# A minibinder against 28S rRNA (cytosine-C(5))-methyltransferase

The starting design was a helical minibinder of 81 residues, modelled with its second helix lying across the surface of an amniote 28S rRNA (cytosine-C(5))-methyltransferase. All structures and binding outcomes described here were computed, and none was measured.

Target sequence, possibly one domain of the protein: MKVRHKVSRNEDLLAPEKAVSTAASQVPRYVRVNILKTCVDDVIEFFKRQGYAYLGKAASVEELKALSGKKFLLDLHLPELLVFPSQTDLHDNLLYTSGHIILQDKASCLPAFLLGPVAGSHVIDACAAPGNKTSHLAAILKNKGQIFAFDVDPKRVATMNTLLTRAGVTGCQLVQQDFLTVDPGDRKYSRVTHILLDPSCSGSGMVTRGPGEEAAPSAERLQALAGFQRRVLSHALSFPALQRLVYSTCSLHQEENEDVVQAVLQEWGSAFRLVTAFPSWPCRGLAAFSGAESCLRASPAETLTHGFFVAVLERCREGAAAPSSLPAAAKENPQPGEGTEPGAAPKKRKKKKQRVKE

Starting design: MSEEIEEAVEEIEKSGASEKAKRLLRMYVELLRALQKMGKDDFWKKIVEKGGIKNPEKALERYIRFIEELIREIQEELKKR

A model of the two together, with the target as the first chain:
Amino acid sequence: MKVRHKVSRNEDLLAPEKAVSTAASQVPRYVRVNILKTCVDDVIEFFKRQGYAYLGKAASVEELKALSGKKFLLDLHLPELLVFPSQTDLHDNLLYTSGHIILQDKASCLPAFLLGPVAGSHVIDACAAPGNKTSHLAAILKNKGQIFAFDVDPKRVATMNTLLTRAGVTGCQLVQQDFLTVDPGDRKYSRVTHILLDPSCSGSGMVTRGPGEEAAPSAERLQALAGFQRRVLSHALSFPALQRLVYSTCSLHQEENEDVVQAVLQEWGSAFRLVTAFPSWPCRGLAAFSGAESCLRASPAETLTHGFFVAVLERCREGAAAPSSLPAAAKENPQPGEGTEPGAAPKKRKKKKQRVKE
Amino acid sequence: MSEEIEEAVEEIEKSGASEKAKRLLRMYVELLRALQKMGKDDFWKKIVEKGGIKNPEKALERYIRFIEELIREIQEELKKR
């Protein structure tokens, strides 16, 4: 399986189009249980009564890869995520149409899970459409608190409203607005402590993307995307009450991932530090700078997901040391579970990513 | 949903059946009612069709049978007491 980023195998041995198609067929069908409407045990019983065999919690990625037939597992990393064989079609299942389950890739579940706001928090989802990460945040919050969900495109906002209604989300304000134009000093956002930032990107990690789209975006295109991503991340960090932010992309390119994080930390490193995202997760950020291993990456070949990147940033304590040092591992929070409980799966962002929804 | 199913659901709710059995029955009833609503509402009918349910009436019949089967199982468990 050739993935453009860390494939250490000789690329001469694998055709890109064939590798991408093979990766898409190998990614399991991930199902997030919507705990606003139901619980994991009840969904498990529902599927068992439909003739599925529940095999328990997965012990390894190999077990997920071997899954076939009318069988399913609980994911080894995310507690409310069920895993079905890759060819399972659940779109005709009433649990899906009623919003009791969300068809969302495991990697797309990481941002809300790792952000982990507690009930009652005020949270921004800065590039929210189509809304699966937004609904995941609402589930983590148990509909208590406030979510401000932004997207500029009126069609994507309408789609997001439909998705959130189906999922039973309340306490979410949908705002048709470019997040870059949102005033961090506005009193409306004075209590925002958590931001999920999944901005527009190349989409190069999406396994359902056509072969022509993963053919090398131009250096100019990558620089433009990275420039935008740096601006949005810096803007998010300027919110006065912000304590914790997750930056994620479905890009394989270092320019949109580690380089963006490094560049922003040069400006913001006195106020925010990089935290080790999900320490037990096997795939880490590329060695672009000291501390990049605190970021995580996901891929079809290694984690059985879409290609994905996550970085977690936290506000430094008052009186932090001299500004502008790039963070090392010191002082980073040790585990993603500190502020997170329920799982998440990846969903297409409608924030210009044109993310393929599952 | 038929009057017989509604009566049986009410009887089971008042019974000594396990809370897990009652939750599962409530979930099936909730899903059935959602499907009935989706079959009558043009907006939700399009959402059901986009989600892959091509014939809501056949889906409704299938879920009614599942509810009936669950009711029978719970009633049989109650008889064993």

Along helix 2, the binder's K20 and R23 formed salt bridges with the target's E45 and D42, while L24 rested against E45. The binder's M27, Y28, L31 and L35 covered a largely hydrophobic patch made of the target's F46, L94, L95 and H100. From helix 4, Y63 touched the target's F46 and L94, F66 met Q50, and E73 paired with R49. The binder's helix 3 and nearby loops reached the target's D92, T97, T162 and R166.

Each variant was built on the working design, meaning the best one up to that point, and compared with it.

## Helix 2 and the acidic edge of the site

Changing L to I at position 24 and L to I at position 70 was predicted to leave binding about the same. On helix 2, I24 kept leucine's contact with the target's E45, and on helix 4, I70 settled closer to the target's R49. The binder's K20 lost its salt bridge to E45. Small gains and losses may have cancelled, and neither change was kept.

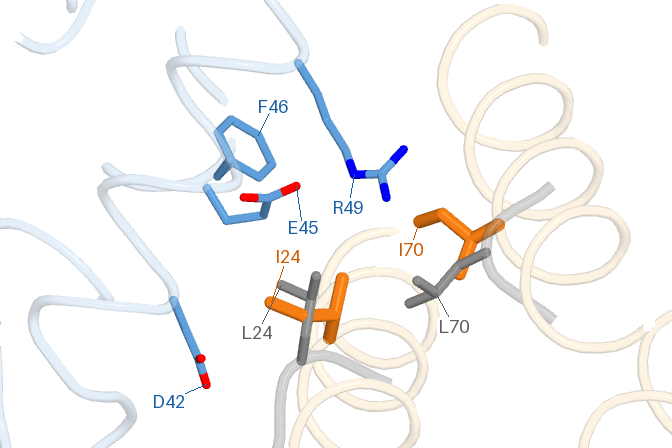
L to I at positions 24 and 70 near the target's D42, E45, F46 and R49, with old side chains in gray, new ones in orange and target residues in blue. In every panel, a dashed line is a polar contact in that particular model; the text goes by what most predictions agree on, which may be fewer bonds.

A variant carrying K to S at position 20 roughly matched the working design in predicted binding. The short serine gave up the salt bridge to the target's E45 and only grazed D42, while the binder's L31 lost touch with the target's H100. The salt bridge therefore seemed dispensable, as exposed ion pairs often are. K20 stayed.

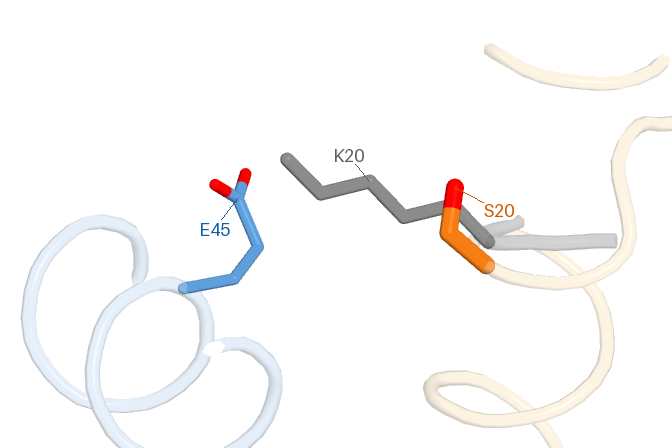
K to S at position 20, with the target's E45.

As a result of M to L at position 27, predicted affinity rose. Methionine had lain against the target's D42, F46 and H100, and leucine held these while also reaching L95. A branched, less flexible side chain may have filled this hydrophobic spot more snugly. L27 entered the working design.

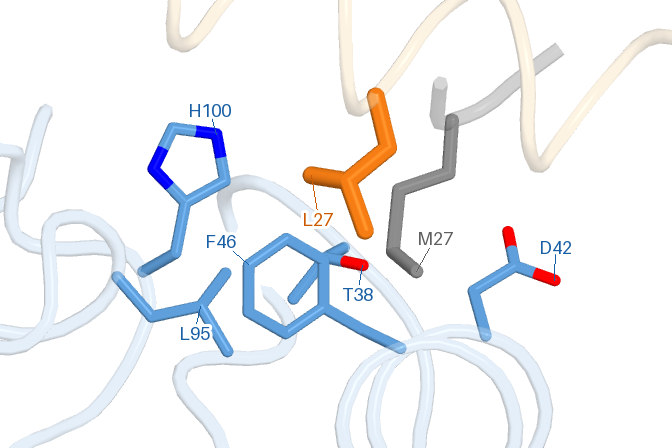
M to L at position 27, among the target's T38, D42, F46, L95 and H100.

## The central patch and its surroundings

Changing R to Q at position 62 made little difference to modelled binding. Neither side chain at this helix 4 position made lasting contact with the target, so the lost charge apparently mattered little. R62 was retained.

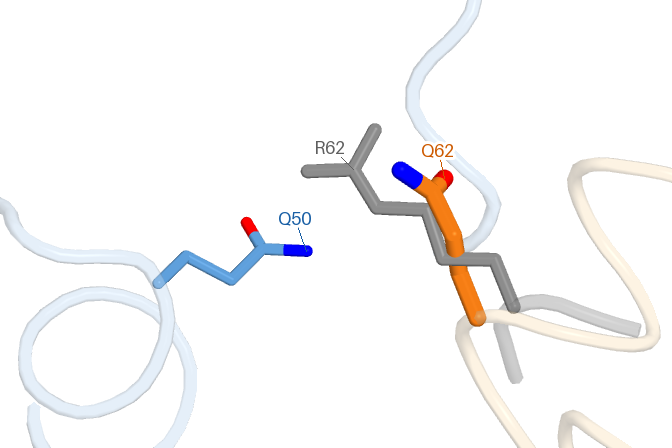
R to Q at position 62, with the target's Q50.

A variant combining Y to F at position 28 with A to F at position 34 outperformed the working design in predicted binding. Both sit on helix 2. F28 lay against the target's F46 and R49 just as tyrosine had. A34 had only brushed the target's S98, whereas F34 spread over L94, T97 and S98.

Elsewhere, the binder's R23, L24 and I53 gained contacts with the target's C39, D42 and L94, respectively. The binder's K20 let go of E45, and L27 drew away from F46. The extra surface covered by F34 is a plausible explanation, but the changes were not tested separately. Both were carried forward.

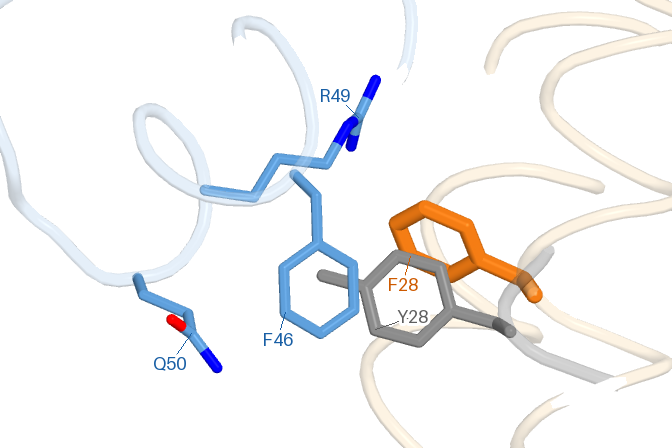
Y to F at position 28, beside the target's F46, R49 and Q50.

With E to K at position 6, predicted affinity was neither gained nor lost. This helix 1 position stayed clear of the target with either charge, and the change was set aside.

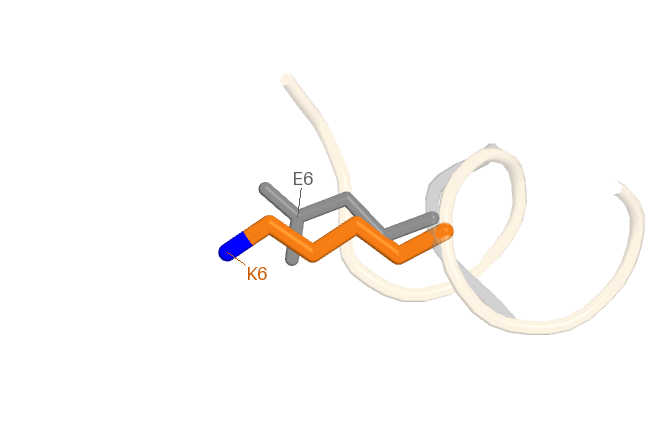
E to K at position 6, with no target residue near enough to be drawn.

Changing L to Y at position 35 and G to L at position 51 led to a predicted loss of binding. On helix 2, Y35 still touched the target's L94. In the loop before helix 4, G51 had skimmed the target's H91, and L51 now leaned on Y96 and T97. The binder's L24 and L27 picked up the target's R49 and L95, but I53 lost L94.

The added contacts evidently did not pay off. The loop may have needed glycine's flexibility, or tyrosine may have fitted poorly beside L94. Neither change was kept.

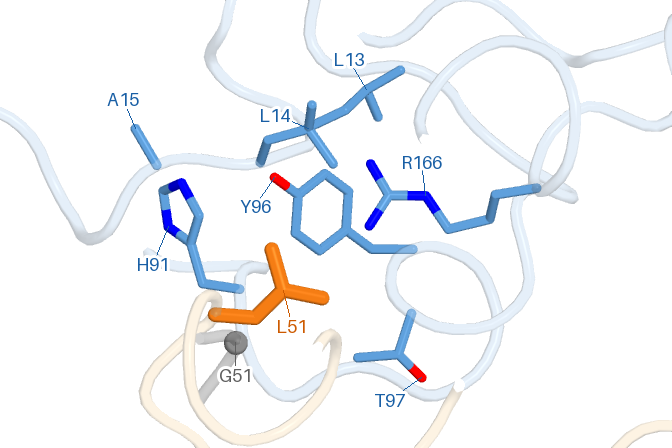
G to L at position 51, with nearby target residues including H91, Y96 and T97.

A variant with Y to Q at position 63 was predicted to bind better than the working design. Tyrosine had pressed on the target's F46 and L94 from helix 4, while glutamine only just reached L94. Meanwhile, the binder's F66 gained contact with F46. Removing one ring may have let another sit better, although the contacts do not establish this. Q63 was adopted.

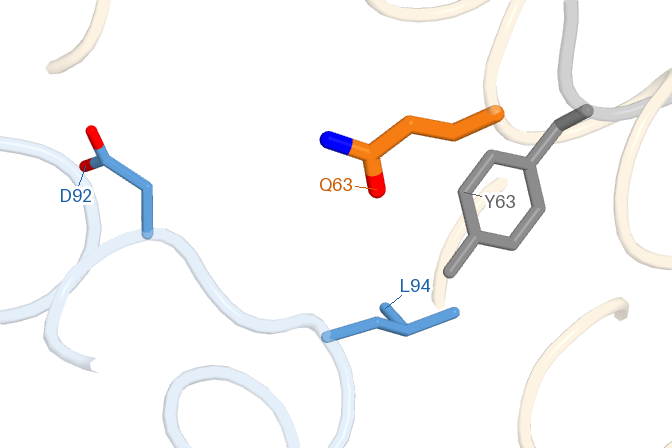
Y to Q at position 63, near the target's D92 and L94, with the old binder overlaid on the new pose.

## Side chains facing the target's D42, E45 and H100

As a result of L to I at position 24, this time alone, predicted affinity fell. Leucine by now spanned the target's D42 and E45, but isoleucine touched only E45, and the binder shifted. Isoleucine branches closer to the backbone and may have suited this tighter seating less well than the starting one, where L24 had not reached D42. L24 stayed.

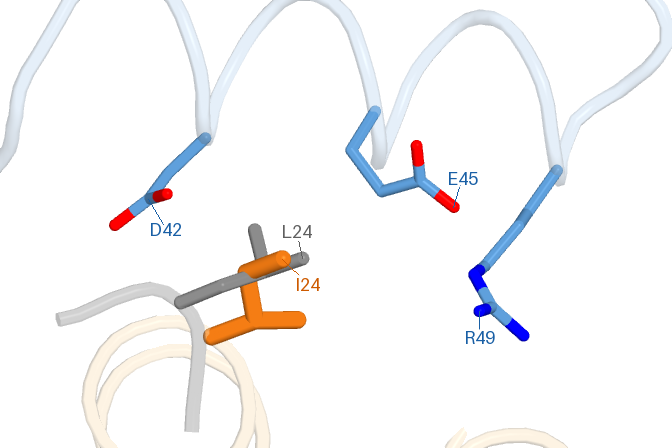
L to I at position 24, facing the target's D42, E45 and R49.

Changing E to L at position 30 weakened modelled binding. This helix 2 glutamate had hydrogen-bonded to the target's H100. Leucine cannot form that bond and found no stable contact in its place, and the binder moved. The position appeared to favor a polar partner for the histidine, so E30 was kept.

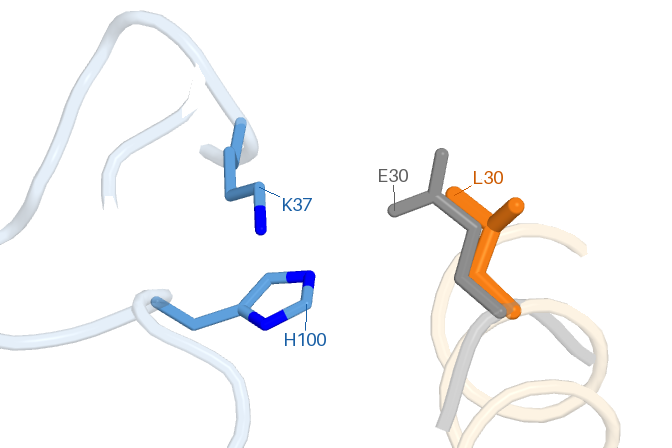
E to L at position 30, near the target's K37 and H100.

A variant carrying L to D at position 24 fell far below the working design in predicted binding. Leucine had rested against the target's D42 and E45, but with aspartate the binder could not be placed reliably, so no new contacts could be read. Repulsion from those acidic neighbors is a likely cause. The change was dropped.

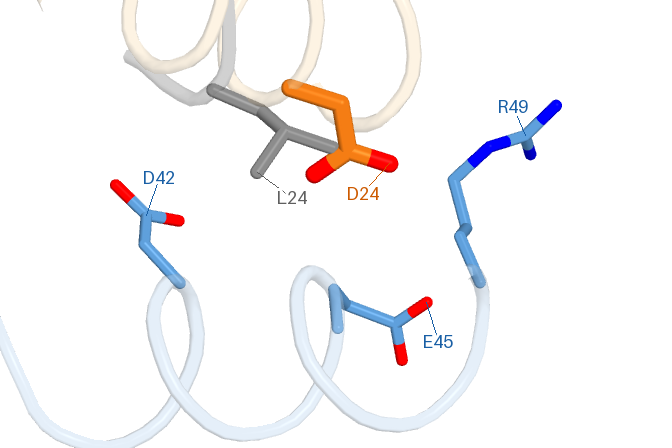
L to D at position 24, with the target's D42, E45 and R49.

With L to I at position 24 and L to F at position 70, predicted affinity dropped sharply. Here I24 kept both D42 and E45 on the target, so losing D42 could not explain every setback with isoleucine. L70 had touched the target's F46 and R49, but F70 held only R49. The binder's F66 lost F46 and Q50, and L31 lost L95, although L27 regained F46.

The larger ring may have pushed helix 4 out of place, but its share of the loss was not isolated. Both leucines stayed.

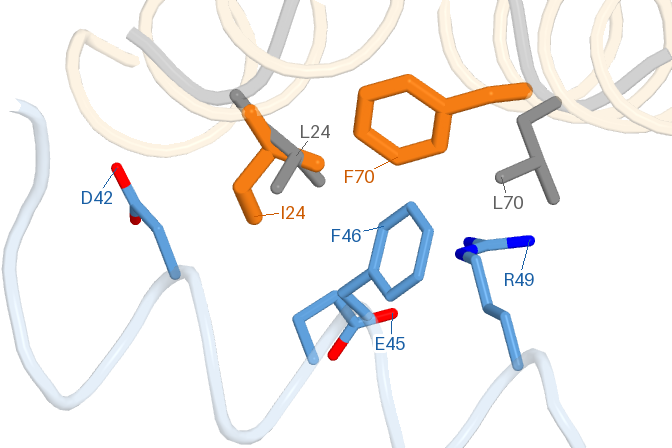
L to I at position 24 and L to F at position 70, beside the target's D42, E45, F46 and R49.

## Helix 3 and the faces of helices 2 and 4

Changing W to R at position 44 improved predicted binding. Neither residue at this helix 3 position had a persistent contact with the target, though the binder's pose shifted. The contacts do not explain the gain, which may have been indirect. R44 joined the working design.

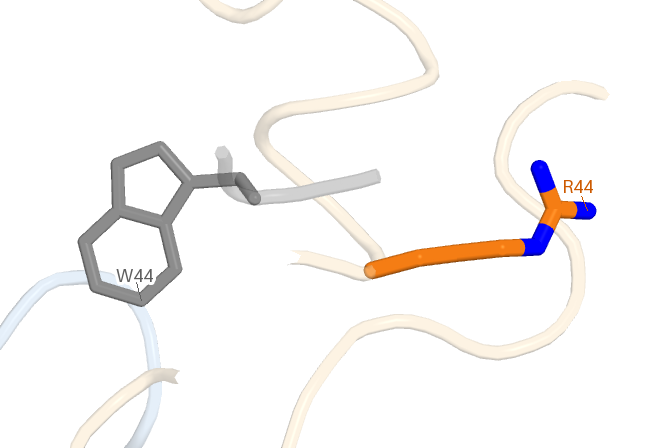
W to R at position 44, with the old binder overlaid on the new pose and no target residue near enough to be drawn.

A variant with L to K at position 27 was predicted to bind far more weakly than the working design. Leucine had sat against the target's D42 and H100. Lysine kept H100 and formed hydrogen bonds to it and to the backbone of the target's K37, but lost D42. The pose moved, and the binder's R23, L31 and Q63 lost the target's C39, L95 and F46, respectively. The new bonds probably could not repay the cost of putting a charge in a sheltered spot. L27 remained.

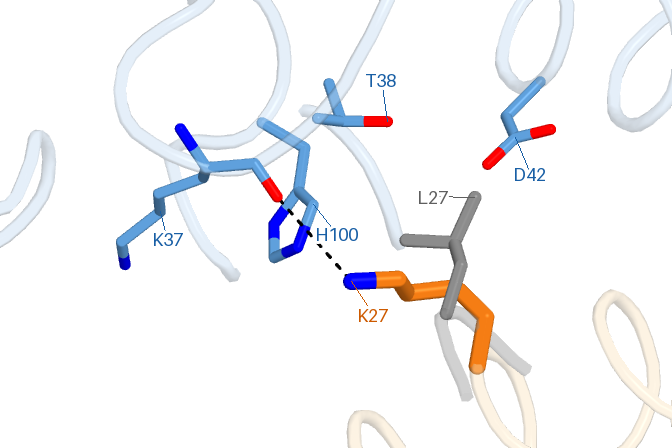
L to K at position 27, among the target's K37, T38, D42 and H100.

After F to Y at position 66, predicted affinity was essentially unchanged. Both rings lay against the target's F46, R49 and Q50, so the hydroxyl seemed to be tolerated without adding anything. F66 was kept.

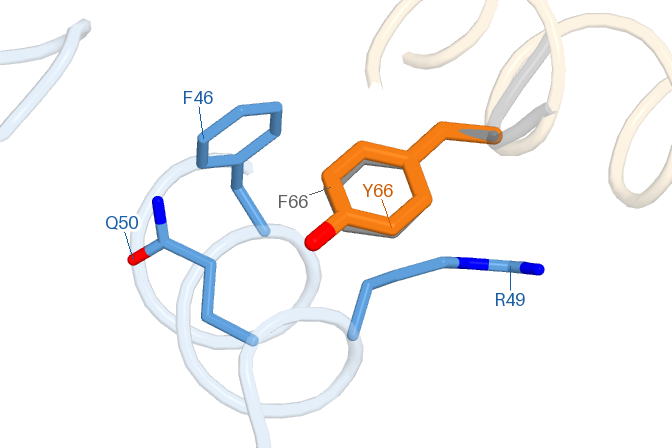
F to Y at position 66, against the target's F46, R49 and Q50.

Changing L to V at position 31 and F to Q at position 66 left modelled binding at about the same level. V31 kept the target's F46, L94 and H100 but fell short of L95. Q66 gave up the ring's contacts and only grazed the target's R49. As the pose shifted, the binder's L27 and I53 gained the target's F46 and D92, while F34 lost L94 and Q63 lost F46. This resettling may have compensated for the smaller side chains. Neither change was adopted.

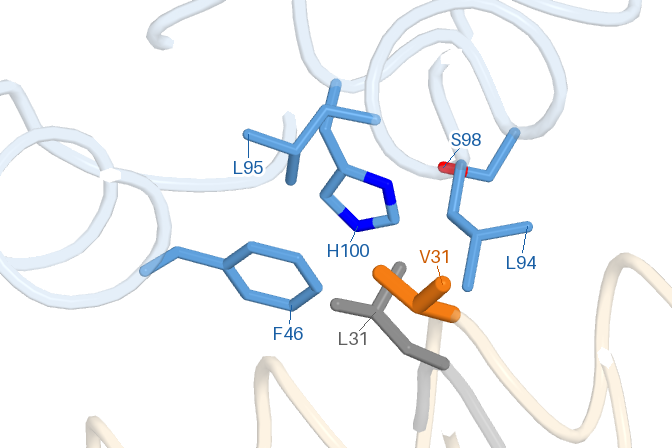
L to V at position 31, surrounded by the target's F46, L94, L95, S98 and H100.

## The resulting interface

The best design carried M to L at position 27, Y to F at 28, A to F at 34, W to R at 44 and Y to Q at 63. It was predicted to bind far better than the starting design, with a confidently modelled interface.

Final design: MSEEIEEAVEEIEKSGASEKAKRLLRLFVELLRFLQKMGKDDFRKKIVEKGGIKNPEKALERQIRFIEELIREIQEELKKR

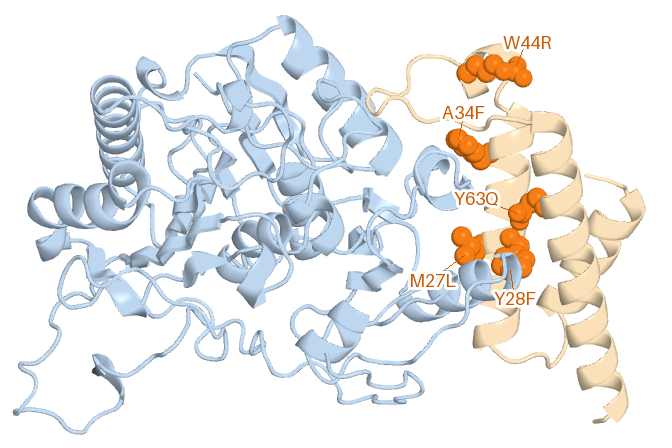
The whole final complex, with the target in pale blue, the binder in pale orange and side chains that differ from the start as orange spheres.

The predictions favored a hydrophobic face on helix 2. The binder's L27, F28, L31 and L35 together covered the target's F46, L94, L95 and H100, and F34 extended the cover to T97 and S98. Leucine was the preferred residue tried at position 24, against the target's D42 and E45.

Around this core, the binder's R23 and E73 paired with the target's D42 and R49, and E30 gave H100 a polar neighbor. The binder's G52, I53 and K54 met the target's stretch from H91 to T97. On helix 4, the predictions preferred glutamine to tyrosine at position 63 and tolerated some variety at 66. They also favored arginine over tryptophan at 44, for unclear reasons.

The predictions argued most strongly against aspartate at binder position 24, lysine at 27, and isoleucine at 24 paired with phenylalanine at 70. They also disfavored isoleucine alone at 24, leucine at 30, and the combination of tyrosine at 35 with leucine at 51.